# Substitutions in a nanobody against contact site A protein

The target is the IPT/TIG domain of contact site A protein from Dictyostelium discoideum.

Target sequence: PTITAVSNGKFGVPTYITITGTGFTGTPVVTIGGQTCDPVIVANTASLQCQFSAQLAPGNSNFDVIVKVGGVPSTGGNGLFKYT

Starting nanobody sequence: QVQLQESGGGLVQAGGSLRLSCAASGTIDSIRVSGWYRQAPGKERELVASIFSGGGTFYADSVKGRFTISRDNAKNTVYLQMNSLKPEDTAVYYCAVAFKGKRYKEYGFAYWGQGTQVTVSS

The two are predicted to dock like this:
Amino acid sequence: PTITAVSNGKFGVPTYITITGTGFTGTPVVTIGGQTCDPVIVANTASLQCQFSAQLAPGNSNFDVIVKVGGVPSTGGNGLFKYT
Amino acid sequence: QVQLQESGGGLVQAGGSLRLSCAASGTIDSIRVSGWYRQAPGKERELVASIFSGGGTFYADSVKGRFTISRDNAKNTVYLQMNSLKPEDTAVYYCAVAFKGKRYKEYGFAYWGQGTQVTVSS
């Protein structure tokens, strides 16, 4: 799968994430900064949603987003998640 | 162990409104997201709207500004308010629910309703 866009988060509250890309089939697994975004809902093969309840360390950091489909990790998601 | 009962479909003229309901029963405390999908003849099933237990909502671009998803926790019922209906909204509408931490088949959802027909005439 590939990732082309990830919606932003807000620090201190649970965040509802939209991920745009390709190859979103089956039951994808999503991590952001190494933390699970769950549950994951597939809108179509190019779009998915998940609830991100973990809080990553604040600051200037952008965080990597990984979508795994059938164990295959995505490309393109490095540094696409940030807090606003 | 969740059963979903859809209602509220029917025939409506273009520009009209309908409200779909999805009443859930069974082990409903674990539901983390509810969604409405639709499938028109000859087309693939598509997500119309979803609502997470914490209140987050999402809409397909084709329905933004016209459809509203909501939840009545006291009735364990999810609604889809469909305003300004167009003939291209004609489809069977399915509700579905998902839980945290489990892998599920169809689009991430564990349980699906049987569907309710919405027909929008011109």
């Amino acid at each position: 799968p590939t990732i082309t866009a990830v919606s932003n988060g807000k620090f201190g509250v649970p965040t509802y994430i939209t991920i745009t890309g390709t190859g979103f089939t089956g039951t994808p697994v999503v991590t952001i900064g190494g933390q699970t975004c769950d549950p994951v809902i597939v809108a179509n093969t190019a779009s998915l949603q998940c609830q991100f309840s973990a809080q990553l360390a604040p600051g200037n950091s952008n965080f990597d987003v990984i979508v795994k489909v059938g164990g295959v990790p995505s490309t393109g998601g490095n540094g696409l998640f940030k807090y606003t | 162990q969740v059963q979903l009962q859809e209602s509220g479909g029917g025939l409506v003229q273009a520009g009209g409104s309908l409200r779909l309901s999805c009443a859930a029963s069974g082990t409903i405390d674990s539901i983390r997201v509810s969604g409405w999908y639709r499938q028109a003849p000859g087309k693939e099933r598509e997500l119309v709207a979803s609502i997470f237990s914490g209140g987050g909502t999402f809409y397909a671009d084709s329905v933004k500004g016209r459809f509203t998803i909501s939840r009545d926790n006291a009735k364990n019922t999810v609604y889809l308010q469909m305003n300004s209906l167009k003939p291209e909204d004609t489809a069977v509408y399915y509700c579905a629910v998902a839980f945290k931490g489990k892998r599920y088949k169809e689009y991430g959802f564990a349980y699906w309703g049987q569907g309710t027909q919405v027909t929008v005439s011109s």

All structures and binding outcomes here are computed predictions, not measurements.

## Step 1: F58→Y, R103→Y, Y107→V

In the starting binder, F58 in CDR2 rests against target Y16, I17 and Q49. In its CDR3, R103 grazes target T27, while Y107 lies against target V42 and shares a backbone hydrogen bond with it. If we introduce these substitutions together, what we expect to see is much looser binding.

The variant has no reliable bound pose, so no single substitution can be blamed. The starting design stays.

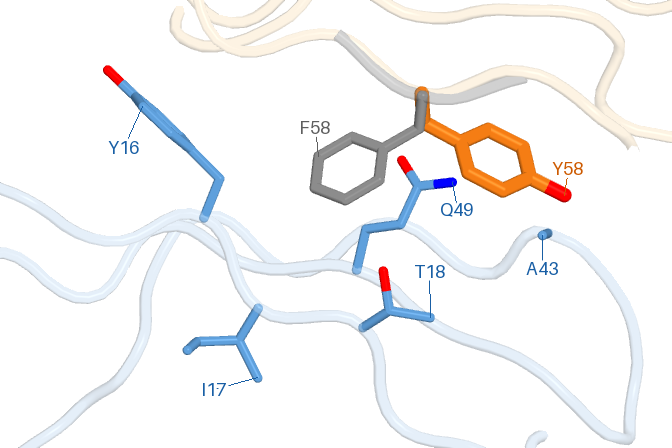
F58→Y overlaid on the earlier pose, with the old side chain gray, the new one orange, and target Y16, I17, T18, A43 and Q49 blue. These views use one predicted model apiece and draw its polar contacts as dashes; the text follows the consensus of the predictions, so the two can differ.

## Step 2: G54→R, Y104→S, F109→L

The backbone of binder G54 hydrogen-bonds to target Y16, binder Y104 brushes target T27, and binder F109 sits against target I41. With these substitutions, the binder may well bind the target far less avidly.

No dependable complex emerges, and the variant is dropped. Leucine may cover the hydrophobic target I41 less well than a phenyl ring, but its effect is not isolated.

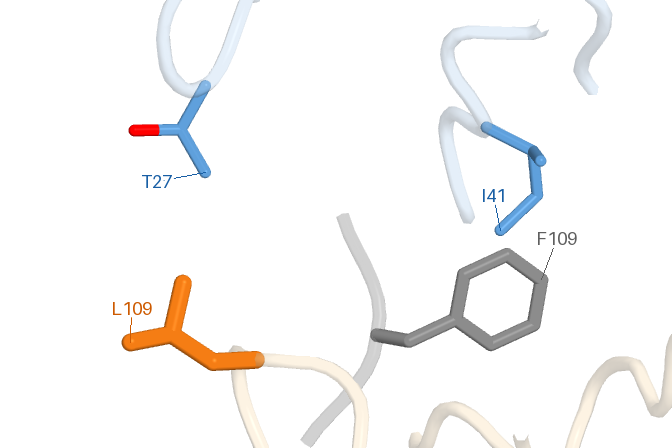
F109→L overlaid on the earlier pose, beside target T27 and I41.

## Step 3: Y107→W

Binder Y107 touches target V42 and pairs with it backbone to backbone. For binding to the target, Y107→W is predicted to be detrimental.

The tryptophan contacts target V42 and N44, but the backbone hydrogen bond is gone. Binder R103 gains contact with target V29, and binder F58 leaves target I17. In the loop as it stands, the larger ring may fit only at the cost of backbone pairing. The starting design stays.

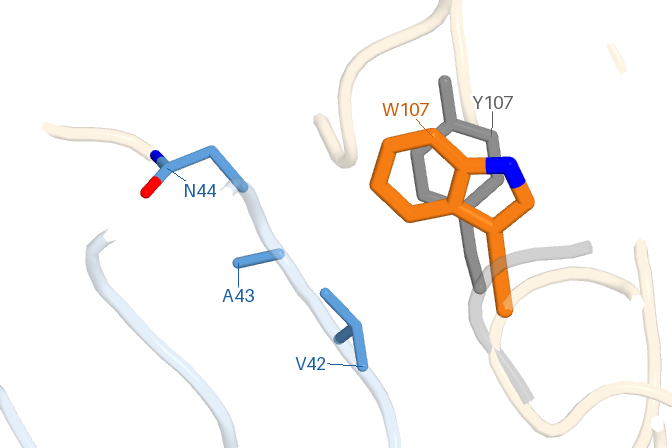
Y107→W beside target V42, A43 and N44.

## Step 4: S50→D

Binder S50, in CDR2, hydrogen-bonds to target Q49. The S50→D variant is likely to bind the target less avidly than the best design so far.

Its placement on the target is uncertain. Aspartate can accept a hydrogen bond, but burying its charge near the hydrophobic target I41 is probably costly. Serine stays.

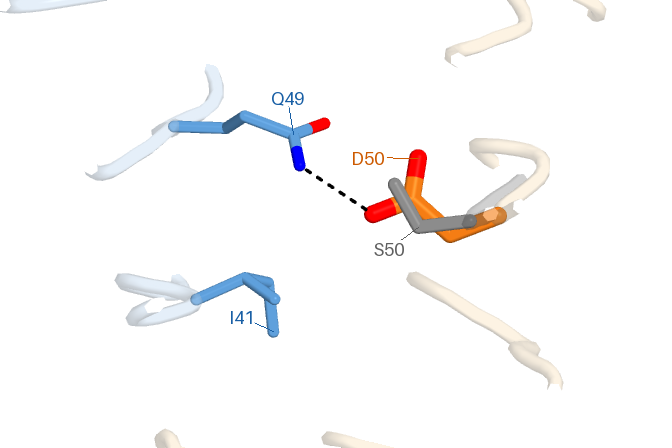
S50→D beside target I41 and Q49.

## Step 5: Y104→L

Binder Y104, in CDR3, makes only glancing contact with target T27. Relative to the best design so far, Y104→L is likely beneficial for binding the target.

Leucine settles against target T27, and binder F52 gains contact with target I41. Binder K100 and G101 let go of target D38. The smaller aliphatic side chain may fit the threonine's methyl group better, in a shift that outweighs those losses. Y104→L is carried forward.

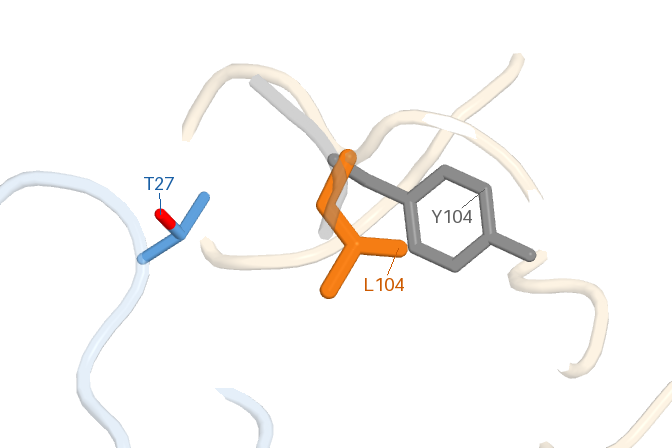
Y104→L beside target T27.

## Step 6: S50→L

The small side chain of binder S50 still hydrogen-bonds to target Q49. If we introduce S50→L, what we expect to see is much looser binding.

No trustworthy pose results. Leucine has no hydroxyl to offer, and its bulk probably crowds the interface. Serine is retained.

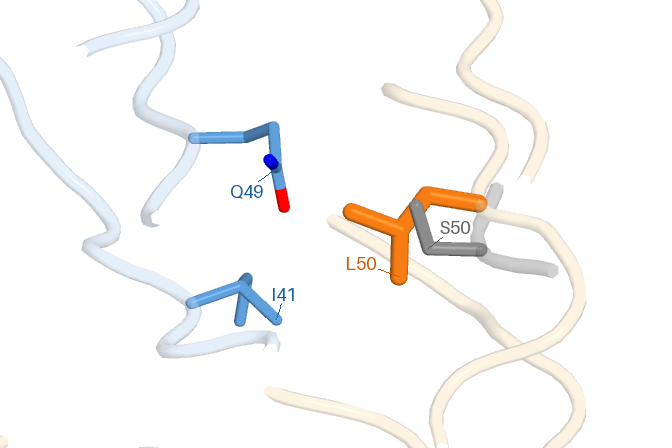
S50→L beside target I41 and Q49.

## Step 7: Y107→W

Binder Y107, now sharing its loop with L104, contacts target V42 and hydrogen-bonds to its backbone. With Y107→W, the binder may well bind the target more avidly.

This time tryptophan keeps both interactions with target V42 and adds a backbone hydrogen bond with target G26. The sequence differs from step 3 only at binder position 104, so leucine there plausibly lets the loop seat the larger ring. Y107→W is carried forward.

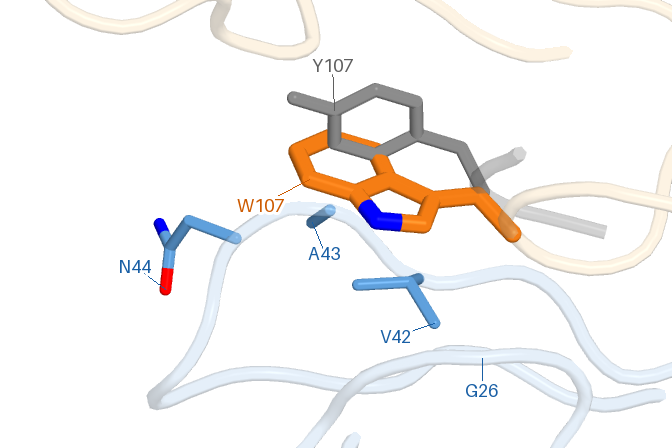
Y107→W beside target G26, V42, A43 and N44.

## Step 8: G56→R

Binder G56, in CDR2, just reaches target Y16. For binding to the target, G56→R is predicted to be strongly detrimental.

Arginine lies against target Y16, and binder K100 regains target D38. However, binder R32 loses the salt bridge it has by now formed with target D38, and binder F52 leaves target P39 and I41. In this background, the new contact seems to displace more valuable ones. The variant is dropped.

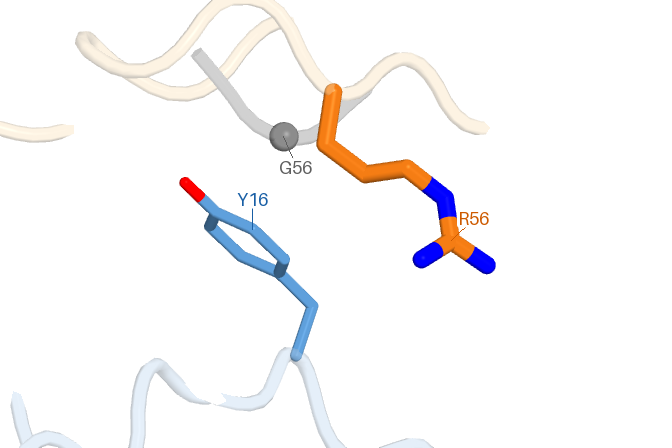
G56→R beside target Y16.

## Step 9: W107→V

Binder W107 rests on target V42 and makes backbone hydrogen bonds with target G26 and V42. The W107→V variant is likely to bind the target far less avidly than the best design so far.

The complex cannot be modelled reliably. Valine has the same backbone groups, but a broad aromatic side chain may be needed to hold them against the target. Tryptophan stays.

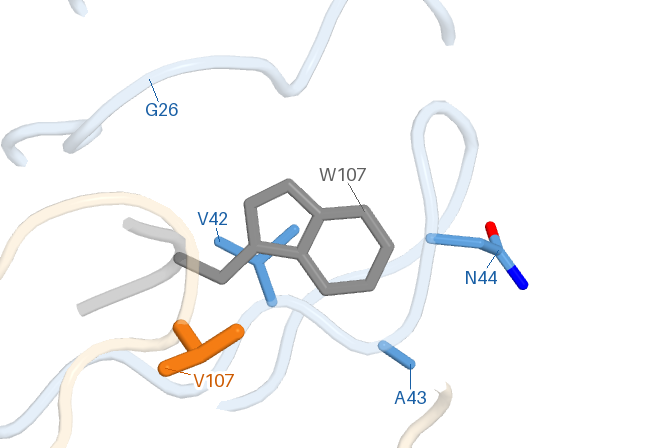
W107→V beside target G26, V42, A43 and N44.

## Step 10: R32→N, F58→L, G108→A

Binder R32, in CDR1, forms a salt bridge with target D38 and leans on target P39. Binder F58 covers target Y16, I17 and Q49, while binder G108 skims target G26, T27, V40 and I41. Relative to the best design so far, this set is likely very detrimental to binding.

There is no convincing pose. The lost charge, the lost ring and the added methyl group could each contribute. None is kept.

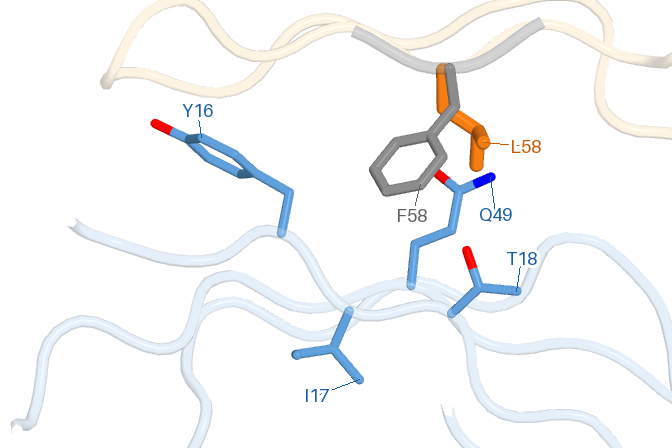
F58→L overlaid on the earlier pose, beside target Y16, I17, T18 and Q49.

## Step 11: G108→S

Binder G108, in CDR3, lightly touches target G26, T27, V40 and I41. If we introduce G108→S, what we expect to see is much looser binding.

The variant finds no clear position on the target. Glycine's light contacts probably understate its role: it may allow a close approach or a backbone turn that a side chain prevents. Glycine stays.

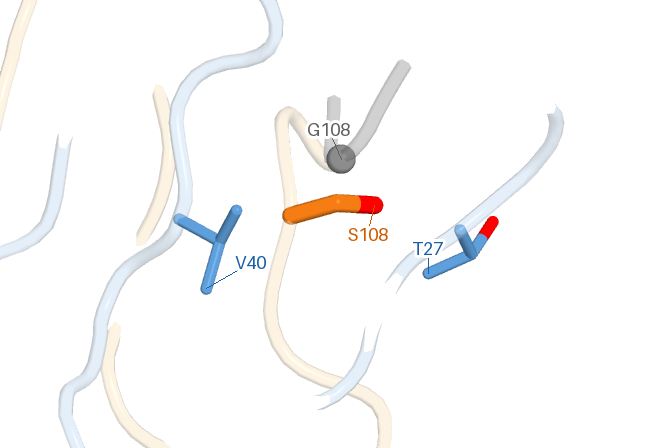
G108→S beside target T27 and V40.

## Step 12: V33→I, F52→Y, G54→D

Binder V33, in CDR1, touches target P39 and I41. Binder F52 spans target Y16, P39, I41, Q49, C50 and Q51, and the backbone of binder G54 hydrogen-bonds to target Y16 and Q51. With these substitutions, the binder may well bind the target far less avidly.

Isoleucine keeps valine's contacts, but binder Y52 and D54 rest only on target Y16, which binder F58 now leaves. Binder R32 trades its salt bridge for a hydrogen bond to target Q51, while binder G101 and R103 pick up target D38 and T27, respectively. The added hydroxyl may dislodge the ring from its largely nonpolar seat, though the other substitutions could also be responsible. All are dropped.

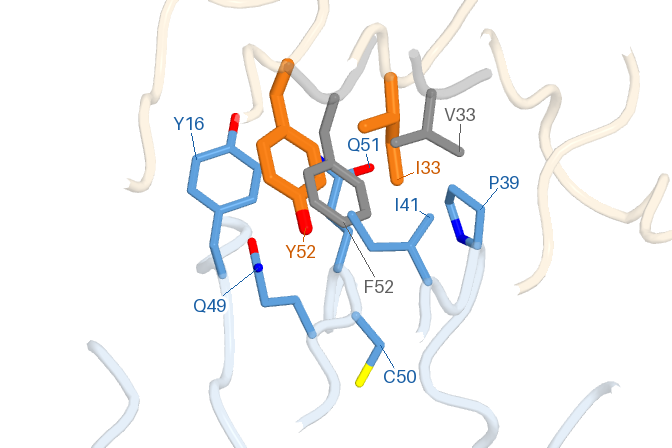
F52→Y and V33→I beside target Y16, P39, I41, Q49, C50 and Q51.

## Step 13: G56→R, F99→D, L104→P

Binder G56 grazes target Y16, binder F99 in CDR3 has no lasting target contact, and binder L104 sits against target T27. For binding to the target, this combination is predicted to be beneficial.

Arginine lies on target Y16 and proline keeps the contact with target T27, while binder G54 loses its hydrogen bond to target Y16. Unlike in step 8, binder R32 and F52 hold their contacts. Proline may stiffen CDR3, or aspartate may alter its shape, so that the arginine fits, but the credit cannot be divided. All three are carried forward.

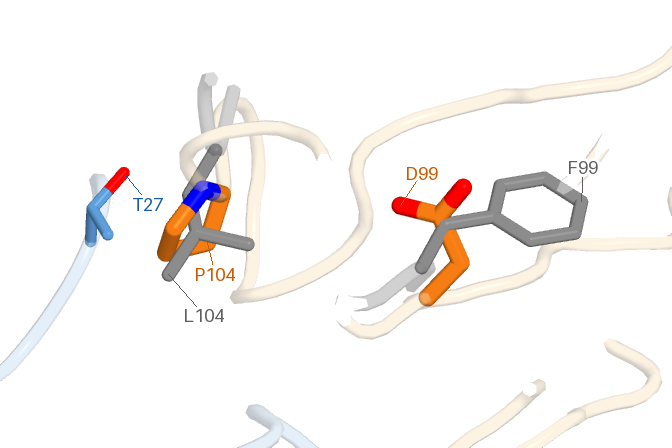
L104→P and F99→D, with target T27.

## Step 14: G54→R

Binder G54 now only brushes target Y16. The G54→R variant is likely to bind the target about as well as the best design so far.

Arginine merely skims target P14 and Y16. It probably points toward solvent, adding and costing little. Glycine stays.

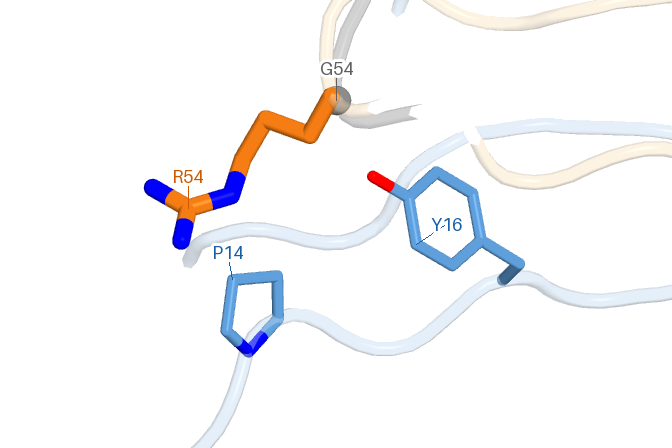
G54→R beside target P14 and Y16.

## Step 15: F58→V

Binder F58 lies against target Y16 and Q49. Relative to the best design so far, F58→V is likely very detrimental to binding the target.

Valine reaches only target Q49, and binder F52 loses target I41, Q49 and C50. The ring at binder position 58 thus appears both to cover target Y16 and to brace its fellow phenylalanine. It is retained.

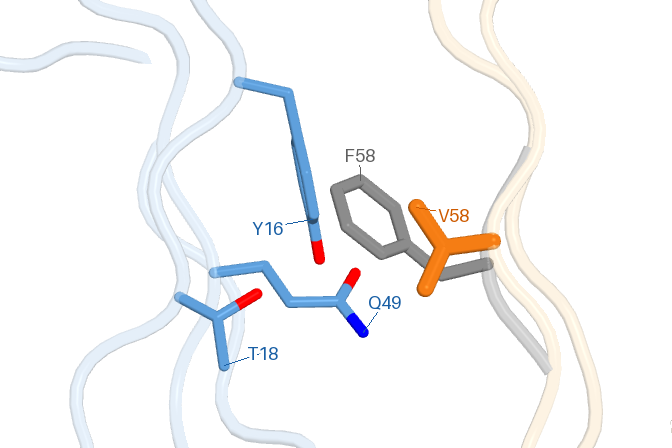
F58→V beside target Y16, T18 and Q49.

## Step 16: F109→R

Binder F109, in CDR3, presses against target I41. If we introduce F109→R, what we expect to see is much looser binding.

No reliable pose is found. A charged guanidinium group is presumably a poor partner for isoleucine, which offers nothing to replace the water it must shed. Phenylalanine stays.

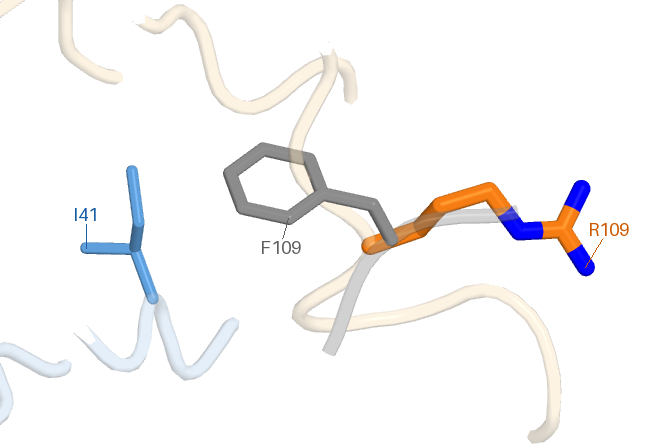
F109→R beside target I41.

## Step 17: S50→H

Binder S50 hydrogen-bonds to target Q49. With S50→H, the binder may well bind the target far less avidly.

Histidine still hydrogen-bonds to target Q49 and also rests against it and target I41, so the contacts do not explain the result. Aspartate, leucine and histidine are all larger than serine, which suggests a size limit. Serine stays.

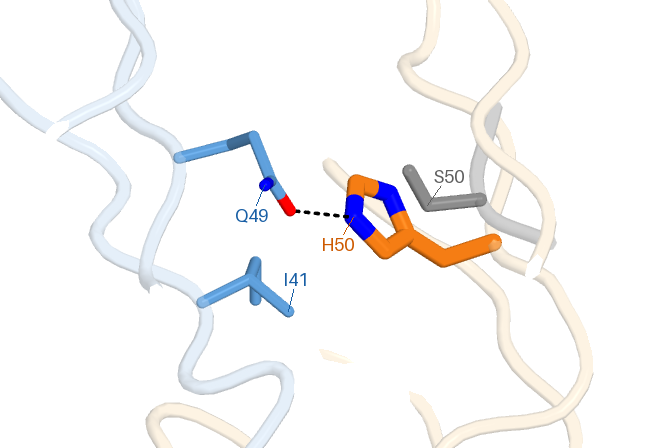
S50→H beside target I41 and Q49.

## Step 18: R32→K, S53→Y, F109→L

Binder R32 pairs with target D38 and touches target P39, binder S53 in CDR2 grazes target Q51, and binder F109 covers target I41. For binding to the target, this set is predicted to be strongly detrimental.

The bound pose is uncertain, and the effects cannot be separated. Lysine keeps the charge but lacks arginine's flat, forked end, and F109→L also featured in the poor result of step 2. None is kept.

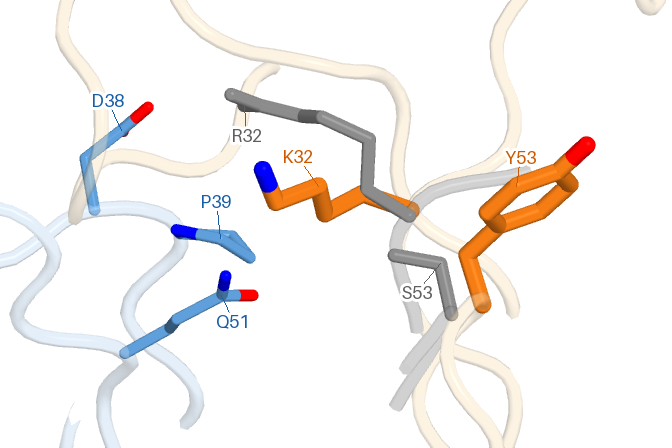
R32→K and S53→Y overlaid on the earlier pose, beside target D38, P39 and Q51.

## Step 19: R32→T, R56→H, G108→I

Binder R32 engages target D38 and P39, binder R56 rests on target Y16, and binder G108 skims target G26, V40 and I41. This variant is likely to bind the target far less avidly than the best design so far.

No dependable complex emerges. Threonine cannot form the salt bridge, and isoleucine adds bulk where even serine fares badly, though neither effect is isolated here. The variant is dropped.

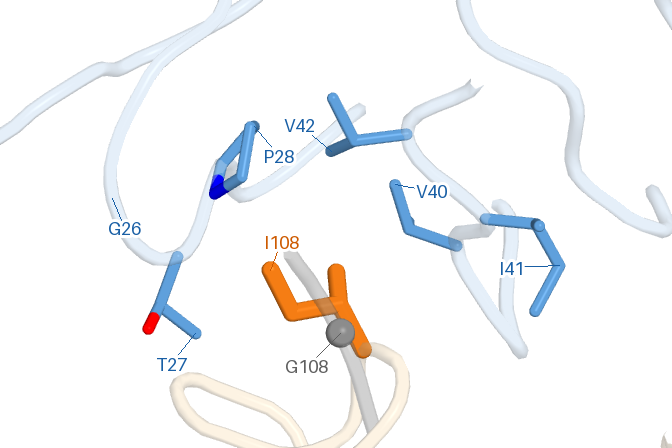
G108→I beside target G26, T27, P28, V40, I41 and V42.

## The best design overall

The design from step 13 is the best, and is predicted to bind far better than the start. It carries G56→R, F99→D, Y104→P (by way of leucine) and Y107→W.

Final sequence: QVQLQESGGGLVQAGGSLRLSCAASGTIDSIRVSGWYRQAPGKERELVASIFSGGRTFYADSVKGRFTISRDNAKNTVYLQMNSLKPEDTAVYYCAVADKGKRPKEWGFAYWGQGTQVTVSS

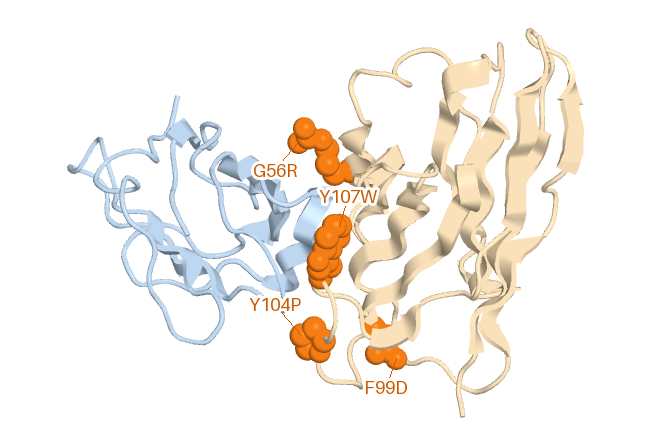
The whole final complex, with the target pale blue, the binder pale orange and the side chains that differ from the start as orange spheres.

## What this target wants from a binder

The predictions favor hydrophobic cover for the target's strand residues Y16, P39 and I41. In the confidently modelled final interface, binder F52 spans this patch, supported by V33, F58 and F109. Phenylalanine is strongly preferred to valine at binder position 58 and to arginine at 109.

They also favor specific polar contacts around the patch. Binder S50 hydrogen-bonds to target Q49 and outperforms every replacement tried. Binder R32 forms a salt bridge with target D38 that seems worth keeping, although it is never substituted alone.

Backbone hydrogen bonds complete the interface: binder W107 with target G26 and V42, binder K105 with target T27, and binder framework residues Y37 and L47 with the backbone of target V42 and A43. The favored CDR3 has a large aromatic at 107, glycine at 108, and leucine or proline at 104 against target T27.

The predictions argue against enlarging binder positions 50 or 108, shrinking 58 or 107 to valine, or placing charge against target I41. Binder position 54 tolerates arginine in the final background without gaining from it. Y107→W and G56→R each hurt in one background yet belong to the best design, so each is best judged by whether the existing salt bridge, backbone pairing and aromatic contacts survive it.